The target was an SHSP (small heat shock protein) domain-containing protein from Candidatus Schekmanbacteria, possibly a single domain of it. The site centred on a phenylalanine-rich helix and the following loop.

Target sequence: MDIYDKKPEEGIMDFEEFFDRFHNFVRHSRFSLEAVWRPSIDIVESDEEVIIFAELAGVNKSEVEITYKDGILRLRGNRKQPYAQNKKKFTQLEIEHGRFERLIKIEEKINAEEISVNLEEGILKIRLPFKERRKIIKVEIEE

Starting minibinder, 89 residues: HKDPYGSEENFELYQKISYAKWMIENAKKLIKAMEVEYDEDELKELLKLLEMLLKFLKKMKEEAKVAKDEIEKLIKQVESLIKKVKKLL

In silico complex, binder last:
């Protein structure tokens, strides 16, 4: 979104412009080392599943928590600074870190027992198969 | 292709709720830090942002067809944070 086309002092800013201001304030606060960040996500839907991609570079898989309840998927975790040694001088800090959370509403019925998660090369991939997976039923029965 | 969330409006609402939760969590951390190390300018700016967040949440609640209870919980959290910031100032 190009915010330079907006005139914020003239009236009501939209929510996304407001979020950018709040985000920028948090990022430049001298207390930002304790700030929470918000991973970027893509949500893709096919005939058989919803796939969620989250940009989580530097996040350890053990630090990611995914829960699904009442049609809401909750993605939580933490990204620690790799330079957490005391007495370091910070000349420039732009990489976001700290705790994060995203909530995603999914209207379709999900087969929760078949949800799969993969974190590879900093991209988290969450597959949420719909309850009506016909070909998967045949594979599961063979066991 | 059909709308997987019942409507795109419901999905956008839940995204805004997620953004608000992020803002609230960060506000809590900043307030906790400033209870230990006072910073008037940061507290004043945070107050302005929280008051704007409150206005957005109230508008979202008025317009929402779903999740009104969840938005109301966020409104109450923001009101509490505003009170804390004002007390520190």
């Amino acid at each position: 979104m190009d915010i330079y086309d907006k005139k914020p002092e003239e009236g009501i800013m939209d929510f996304e412009e407001f979020f950018d201001r709040f985000h920028n304030f948090v990022r430049h606060s001298r207390f930002s080392l304790e700030a929470v960040w918000r991973p970027s996500i893509d949500i893709v839907e096919s005939d058989e599943e919803v796939i969620i991609f989250a940009e989580l570079a530097g996040v350890n898989k053990s630090e990611v928590e995914i829960t699904y309840k009442d049609g809401i998927l909750r993605l939580r975790g933490n990204r620690k600074q790799p330079y957490a040694q005391n007495k370091k001088k910070f000349t420039q800090l732009e990489i976001e870190h700290g705790r994060f959370e995203r909530l995603i509403k999914i209207e379709e019925k999900i087969n929760a027992e078949e949800i799969s998660v993969n974190l590879e090369e900093g991209i988290l991939k969450i597959r949420l198969p719909f309850k009506e997976r016909r070909k998967i039923i045949k594979v599961e029965i063979e066991e | 292709h059909k709308d997987p969330y019942g409507s795109e409006e419901n999905f956008e609402l839940y995204q805004k709720i997620s953004y608000a939760k992020w803002m609230i969590e960060n506000a809590k951390k900043l307030i906790k830090a400033m209870e230990v190390e006072y910073d008037e300018d940061e507290l004043k700016e945070l107050l302005k942002l929280l008051e704007m967040l409150l206005k957005f949440l109230k508008k979202m609640k008025e317009e929402a067809k779903v999740a009104k209870d969840e938005i109301e919980k966020l409104i109450k959290q923001v009101e509490s944070l505003i009170k804390k910031v004002k007390k520190l100032l």

Binder helices 1 and 2 initially covered target Phe15, Phe18, Phe19, Phe22, Phe25 and Phe31. All structures and outcomes here were computed, and none was checked by experiment.

## Candidate 1: E25Q and L53F

E25Q with L53F was predicted to impair binding. Binder Glu25, in helix 1, had formed a salt bridge with target Arg99, and Leu53, in helix 2, had touched target Phe18. The edited binder could not be placed reliably, leaving the cause unclear.

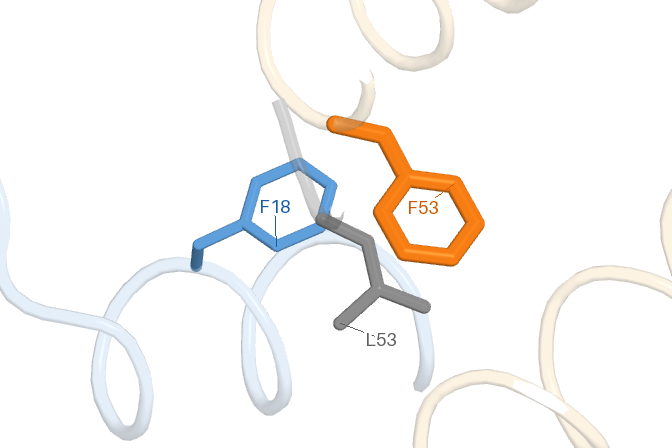
L53F beside target Phe18, with the old side chain gray, the new one orange and the target blue. Here and below, any dashes link polar atoms that lie close in one sampled model; the discussion ignores those that don't recur across predictions.

## Candidate 2: Y19A and A33H

Y19A and A33H left predicted affinity about the same. In binder helix 1, Ala19 still met target Phe15 and Phe19 but lost tyrosine's hydrogen bond to Arg38. Binder His33 lay against target Phe31, as alanine had. Neither edit was kept.

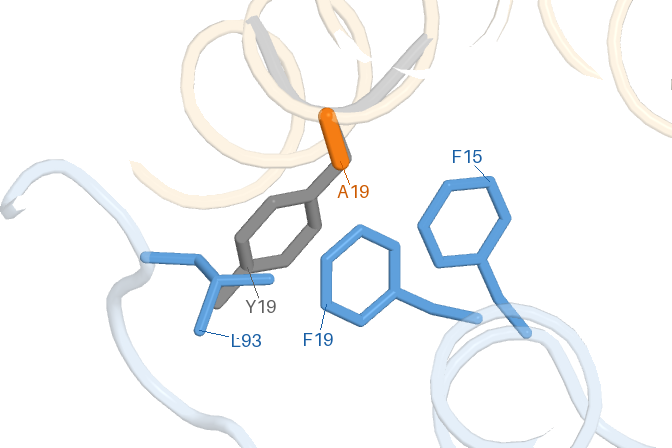
Y19A with target Phe15, Phe19 and Leu93.

## Candidate 3: Y19M

With Y19M, the modelled interaction got stronger. Methionine gave up target Arg38 but stayed against Phe15 and Phe19, suggesting that a flexible nonpolar fit to these rings mattered more than the hydrogen bond. This became the running best.

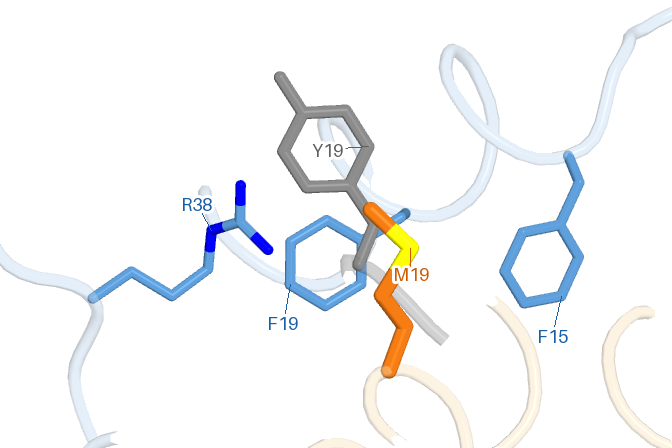
Y19M with target Phe15, Phe19 and Arg38.

## Candidate 4: K21E and K29R

K21E plus K29R was expected to enhance affinity, and both were carried forward. In helix 1, Glu21 grazed target Leu103, where lysine had lacked a steady partner. Binder Arg29 extended lysine's contact with target Glu34 to Ala35 and Val36, despite the nearby positive Arg99. Binder Tyr14 and Ser18 gained hydrogen bonds to target Glu107 and Arg38. Broader contact may have helped, but neither edit was isolated.

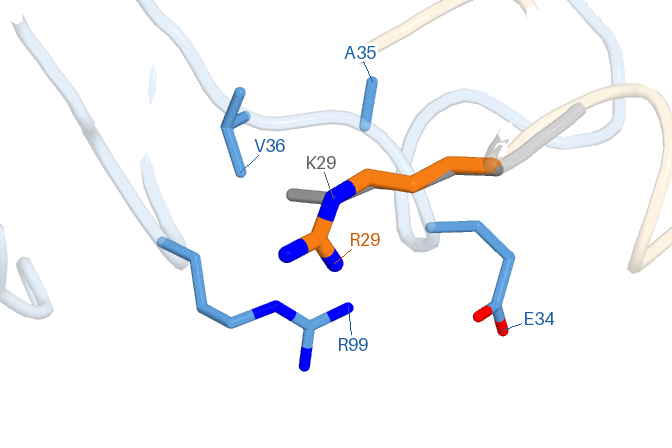
K29R with target Glu34, Ala35, Val36 and Arg99.

## Candidate 5: K16R and E62K

Predicted affinity held roughly level with K16R and E62K, which were dropped. Arg16, in helix 1, retained contact with target Phe15 and added a salt bridge to Glu16, without evident benefit. Position 62, in helix 2, stayed off the interface.

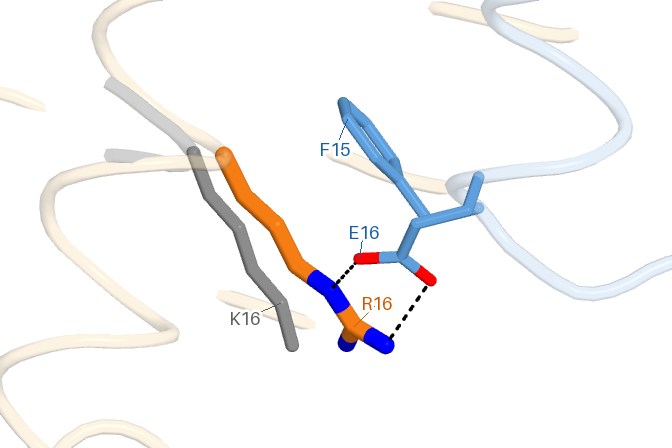
K16R with target Phe15 and Glu16.

## Candidate 6: K16R and A33G

Pairing K16R with A33G was predicted to diminish binding. Binder Arg16 again bridged to target Glu16, but Gly33 only brushed target Phe31. Losing alanine's methyl group was a plausible cause, though this pair could not establish it.

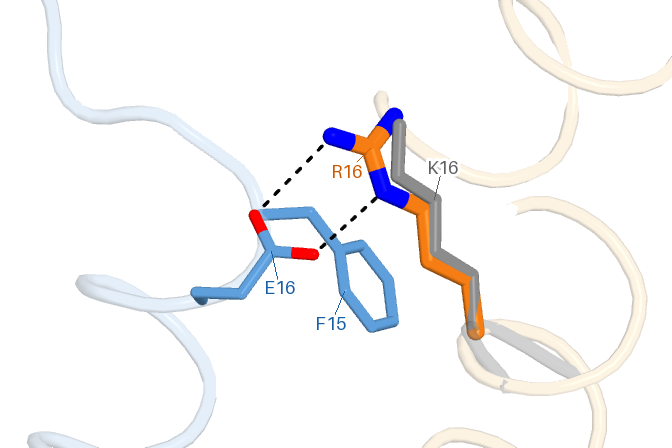
K16R beside target Phe15 and Glu16.

## Candidate 7: L30I and L53V

L30I and L53V made the modelled interaction much weaker. Ile30, in helix 1, kept target Phe25 and Phe31 but lost Ser29, while binder Val53 reached target Phe22 as well as Phe18. Both replacements branch close to the backbone, which may have suited the helices and their packing less well than leucine.

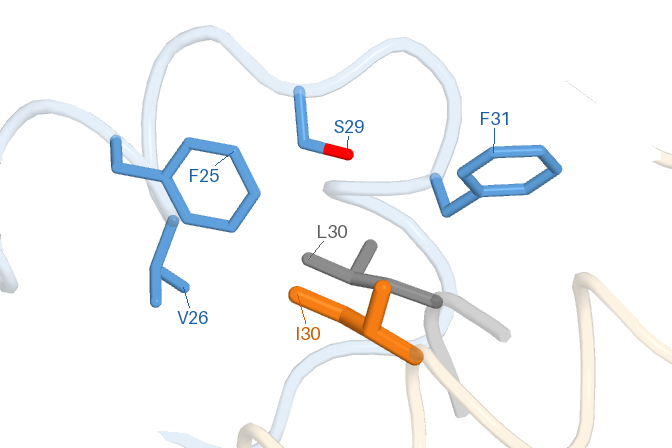
L30I with target Phe25, Val26, Ser29 and Phe31.

## Candidate 8: S7I

Predicted affinity decreased with S7I. Ser7, early in helix 1, had made no lasting contact, and isoleucine merely skimmed target Lys105 and Glu107. The binder shifted and lost the hydrogen bonds from its Tyr14 and Ser18, apparently a poor exchange.

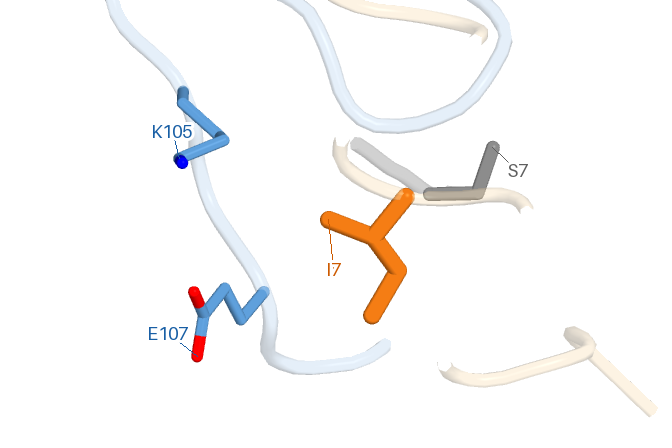
S7I with target Lys105 and Glu107.

## Candidate 9: A33G

A33G alone was expected to reduce affinity. Contact with target Phe31 nearly vanished and the binder moved. Alanine probably provided both a nonpolar surface for that ring and a steadier helix than glycine could.

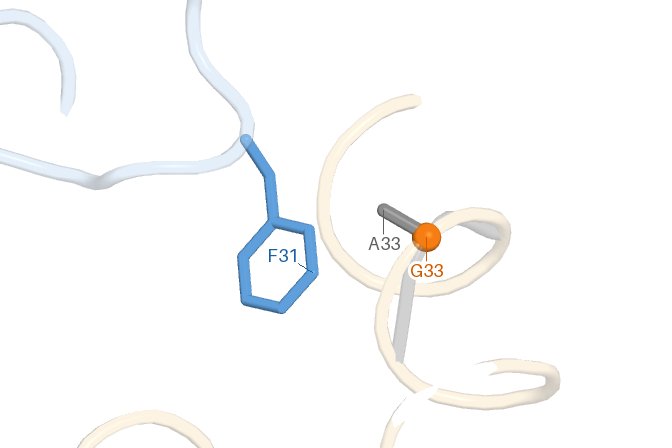
A33G with target Phe31.

## Candidate 10: S7I and K16R

Together, S7I and K16R were predicted to impair binding. Binder Ile7 rested against target Lys105, and Arg16 paired with target Glu16. However, the binder shifted and its Ser18 and Trp22 lost target Arg38, which perhaps outweighed those gains.

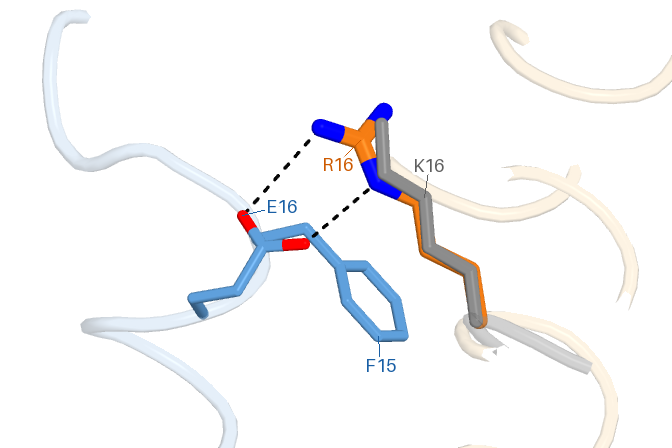
K16R near target Phe15 and Glu16.

## Candidate 11: K55G

K55G made little difference to predicted affinity and was not retained. Neither lysine nor glycine at this helix 2 position steadily engaged the target, consistent with a minor role.

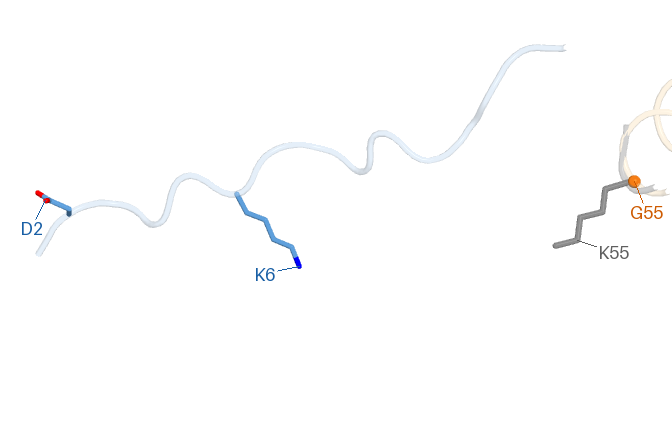
K55G with target Asp2 and Lys6.

## Candidate 12: E25V and A33I

The modelled interaction got weaker with E25V and A33I. Binder Val25 removed a negative charge near target Glu101 but found no partner, while Ile33 remained against target Phe31. The binder moved, losing its Tyr14 and Ser18 hydrogen bonds. Either edit could have been responsible.

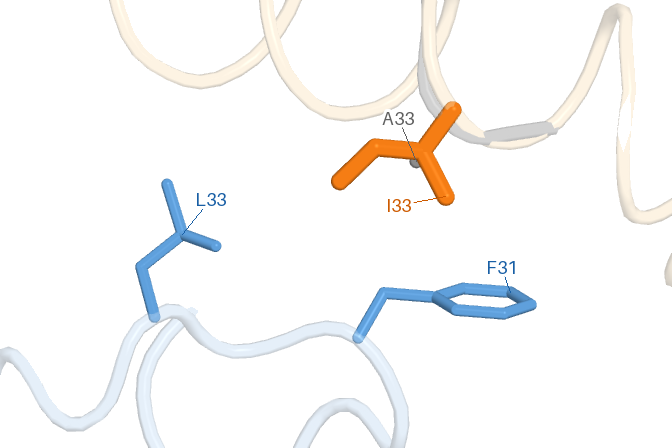
A33I with target Phe31 and Leu33.

## Candidate 13: S7I and E12K

S7I combined with E12K was predicted to boost binding, giving a new running best. The binder repositioned, bringing Ile7 against target Gly71 and Lys105. Binder Glu8 gained a salt bridge to target Lys105, Asn10 a hydrogen bond to the target Asp70 backbone, and Phe11 contact with target Ile72.

Position 12, in helix 1, had no steady partner before or after. Since S7I alone had lowered predicted affinity, the charge reversal presumably favored this arrangement indirectly.

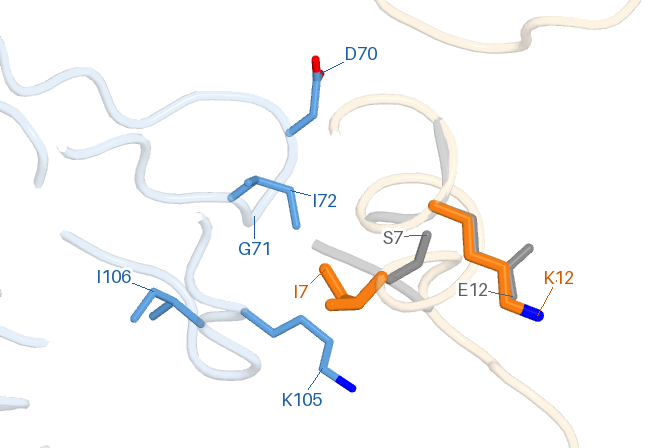
S7I and E12K with target Asp70, Gly71, Ile72, Lys105 and Ile106.

## Candidate 14: I7T

With I7T, predicted affinity decreased sharply. The smaller, more polar threonine lost target Gly71 and Lys105, and binder Asn10 and Tyr14 lost their hydrogen bonds to target Asp70. In this arrangement, isoleucine seemed to anchor the start of helix 1.

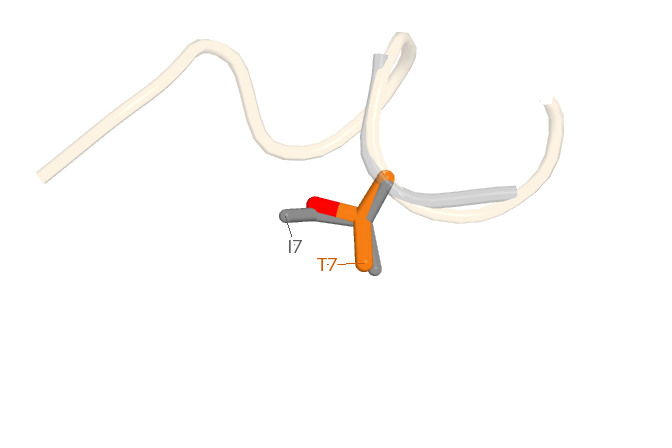
I7T, with no target residue close enough to draw.

## Candidate 15: N10Y

N10Y was expected to reduce affinity greatly. Asparagine had bonded to the target Asp70 backbone and touched Ile72, whereas tyrosine did neither. The binder shifted, and its Ile7 and Glu8 lost target Lys105. The ring was probably too large to replace a short amide.

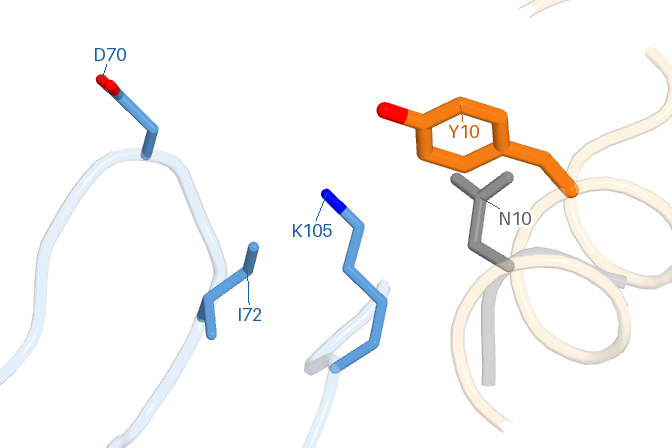
N10Y with target Asp70, Ile72 and Lys105.

## Candidate 16: K16R and A33G

Applied to this running best, K16R and A33G were predicted to diminish binding severely. The bridge to target Glu16 reappeared and contact with Phe31 faded again. Binder Ile7 also lost target Gly71, and binder Tyr14 and Ser18 lost target Arg74, suggesting a disturbance along helix 1.

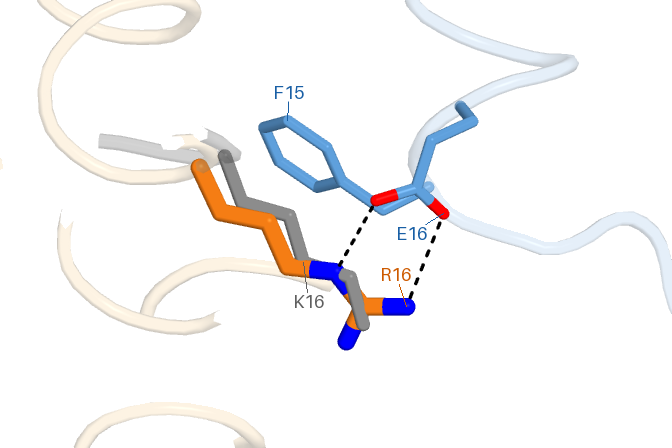
K16R alongside target Phe15 and Glu16.

## Candidate 17: E45Y

E45Y left the modelled interaction essentially unchanged and was set aside. This helix 2 position kept target Phe25 but gave up its salt bridge to Arg21. Binder Lys48 no longer sat near that arginine, and reduced repulsion may have offset the loss.

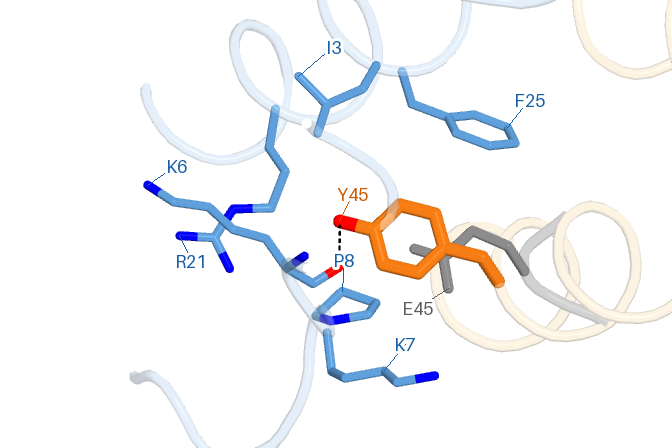
E45Y with target residues including Pro8, Arg21 and Phe25.

## Candidate 18: Y5A and Q15K

Y5A and Q15K brought a large decrease in predicted affinity. Binder loop position 5 had no steady contact either way, and position 15, in helix 1, still touched target Leu103. Binder Ile7 lost target Gly71, and Tyr14 lost contact with target Arg74 and Leu103, but the edited residues' own contacts did not explain why.

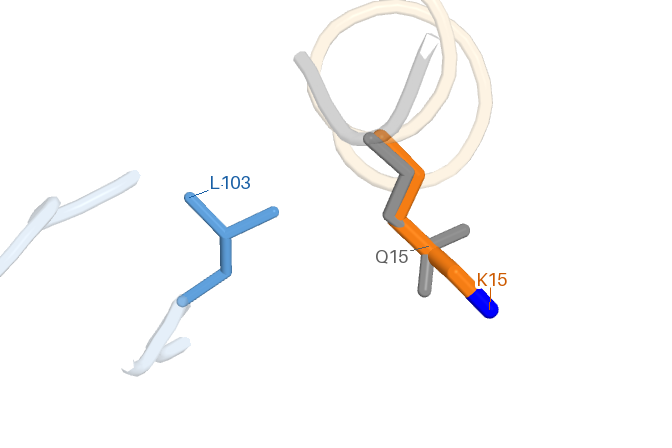
Q15K with target Leu103.

## The final design

Candidate 13 was best overall, carrying S7I, E12K, Y19M, K21E and K29R. Its interface was modelled with confidence, and its predicted binding was far stronger than the starting design's.

Final sequence: HKDPYGIEENFKLYQKISMAEWMIENAKRLIKAMEVEYDEDELKELLKLLEMLLKFLKKMKEEAKVAKDEIEKLIKQVESLIKKVKKLL

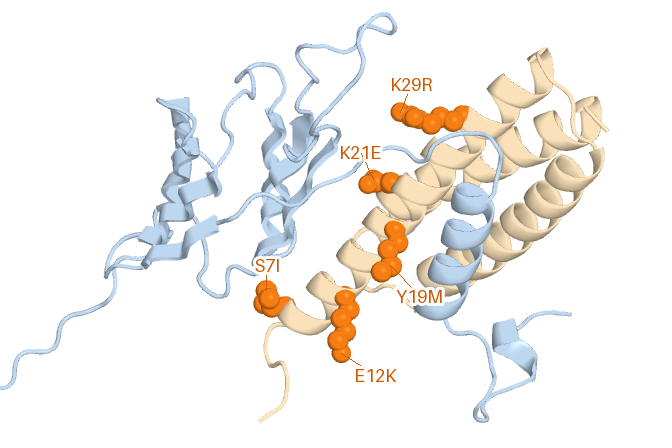
The final complex, with the target pale blue, the binder pale orange and side chains changed from the start as orange spheres.

## What this target wants

The predictions favored nonpolar cover for the target's phenylalanines, supplied by binder Met19, Trp22, Met23, Leu30, Ala33 and Met34 in helix 1 and Leu46, Leu49, Met52, Leu53, Phe56 and Met60 in helix 2. Methionine outperformed tyrosine at position 19.

They also favored holding helix 1 against the target's strands and adjoining loop. That called for hydrophobic Ile7 accompanied by Lys12, a short hydrogen-bonding Asn10, and aromatic Phe11 and Tyr14 over target Ile72 and Leu103. Acidic binder residues complemented this surface, with Glu8 meeting target Lys105 and Glu21 meeting target Arg74 and Arg76.

The predictions disfavored binder Gly33, Thr7 and Tyr10, as well as Ile7 without Lys12. E25Q with L53F, L30I with L53V, E25V with A33I, and Y5A with Q15K were unfavorable as pairs, with individual blame unresolved. An extra salt bridge from binder position 16 never accompanied a predicted gain.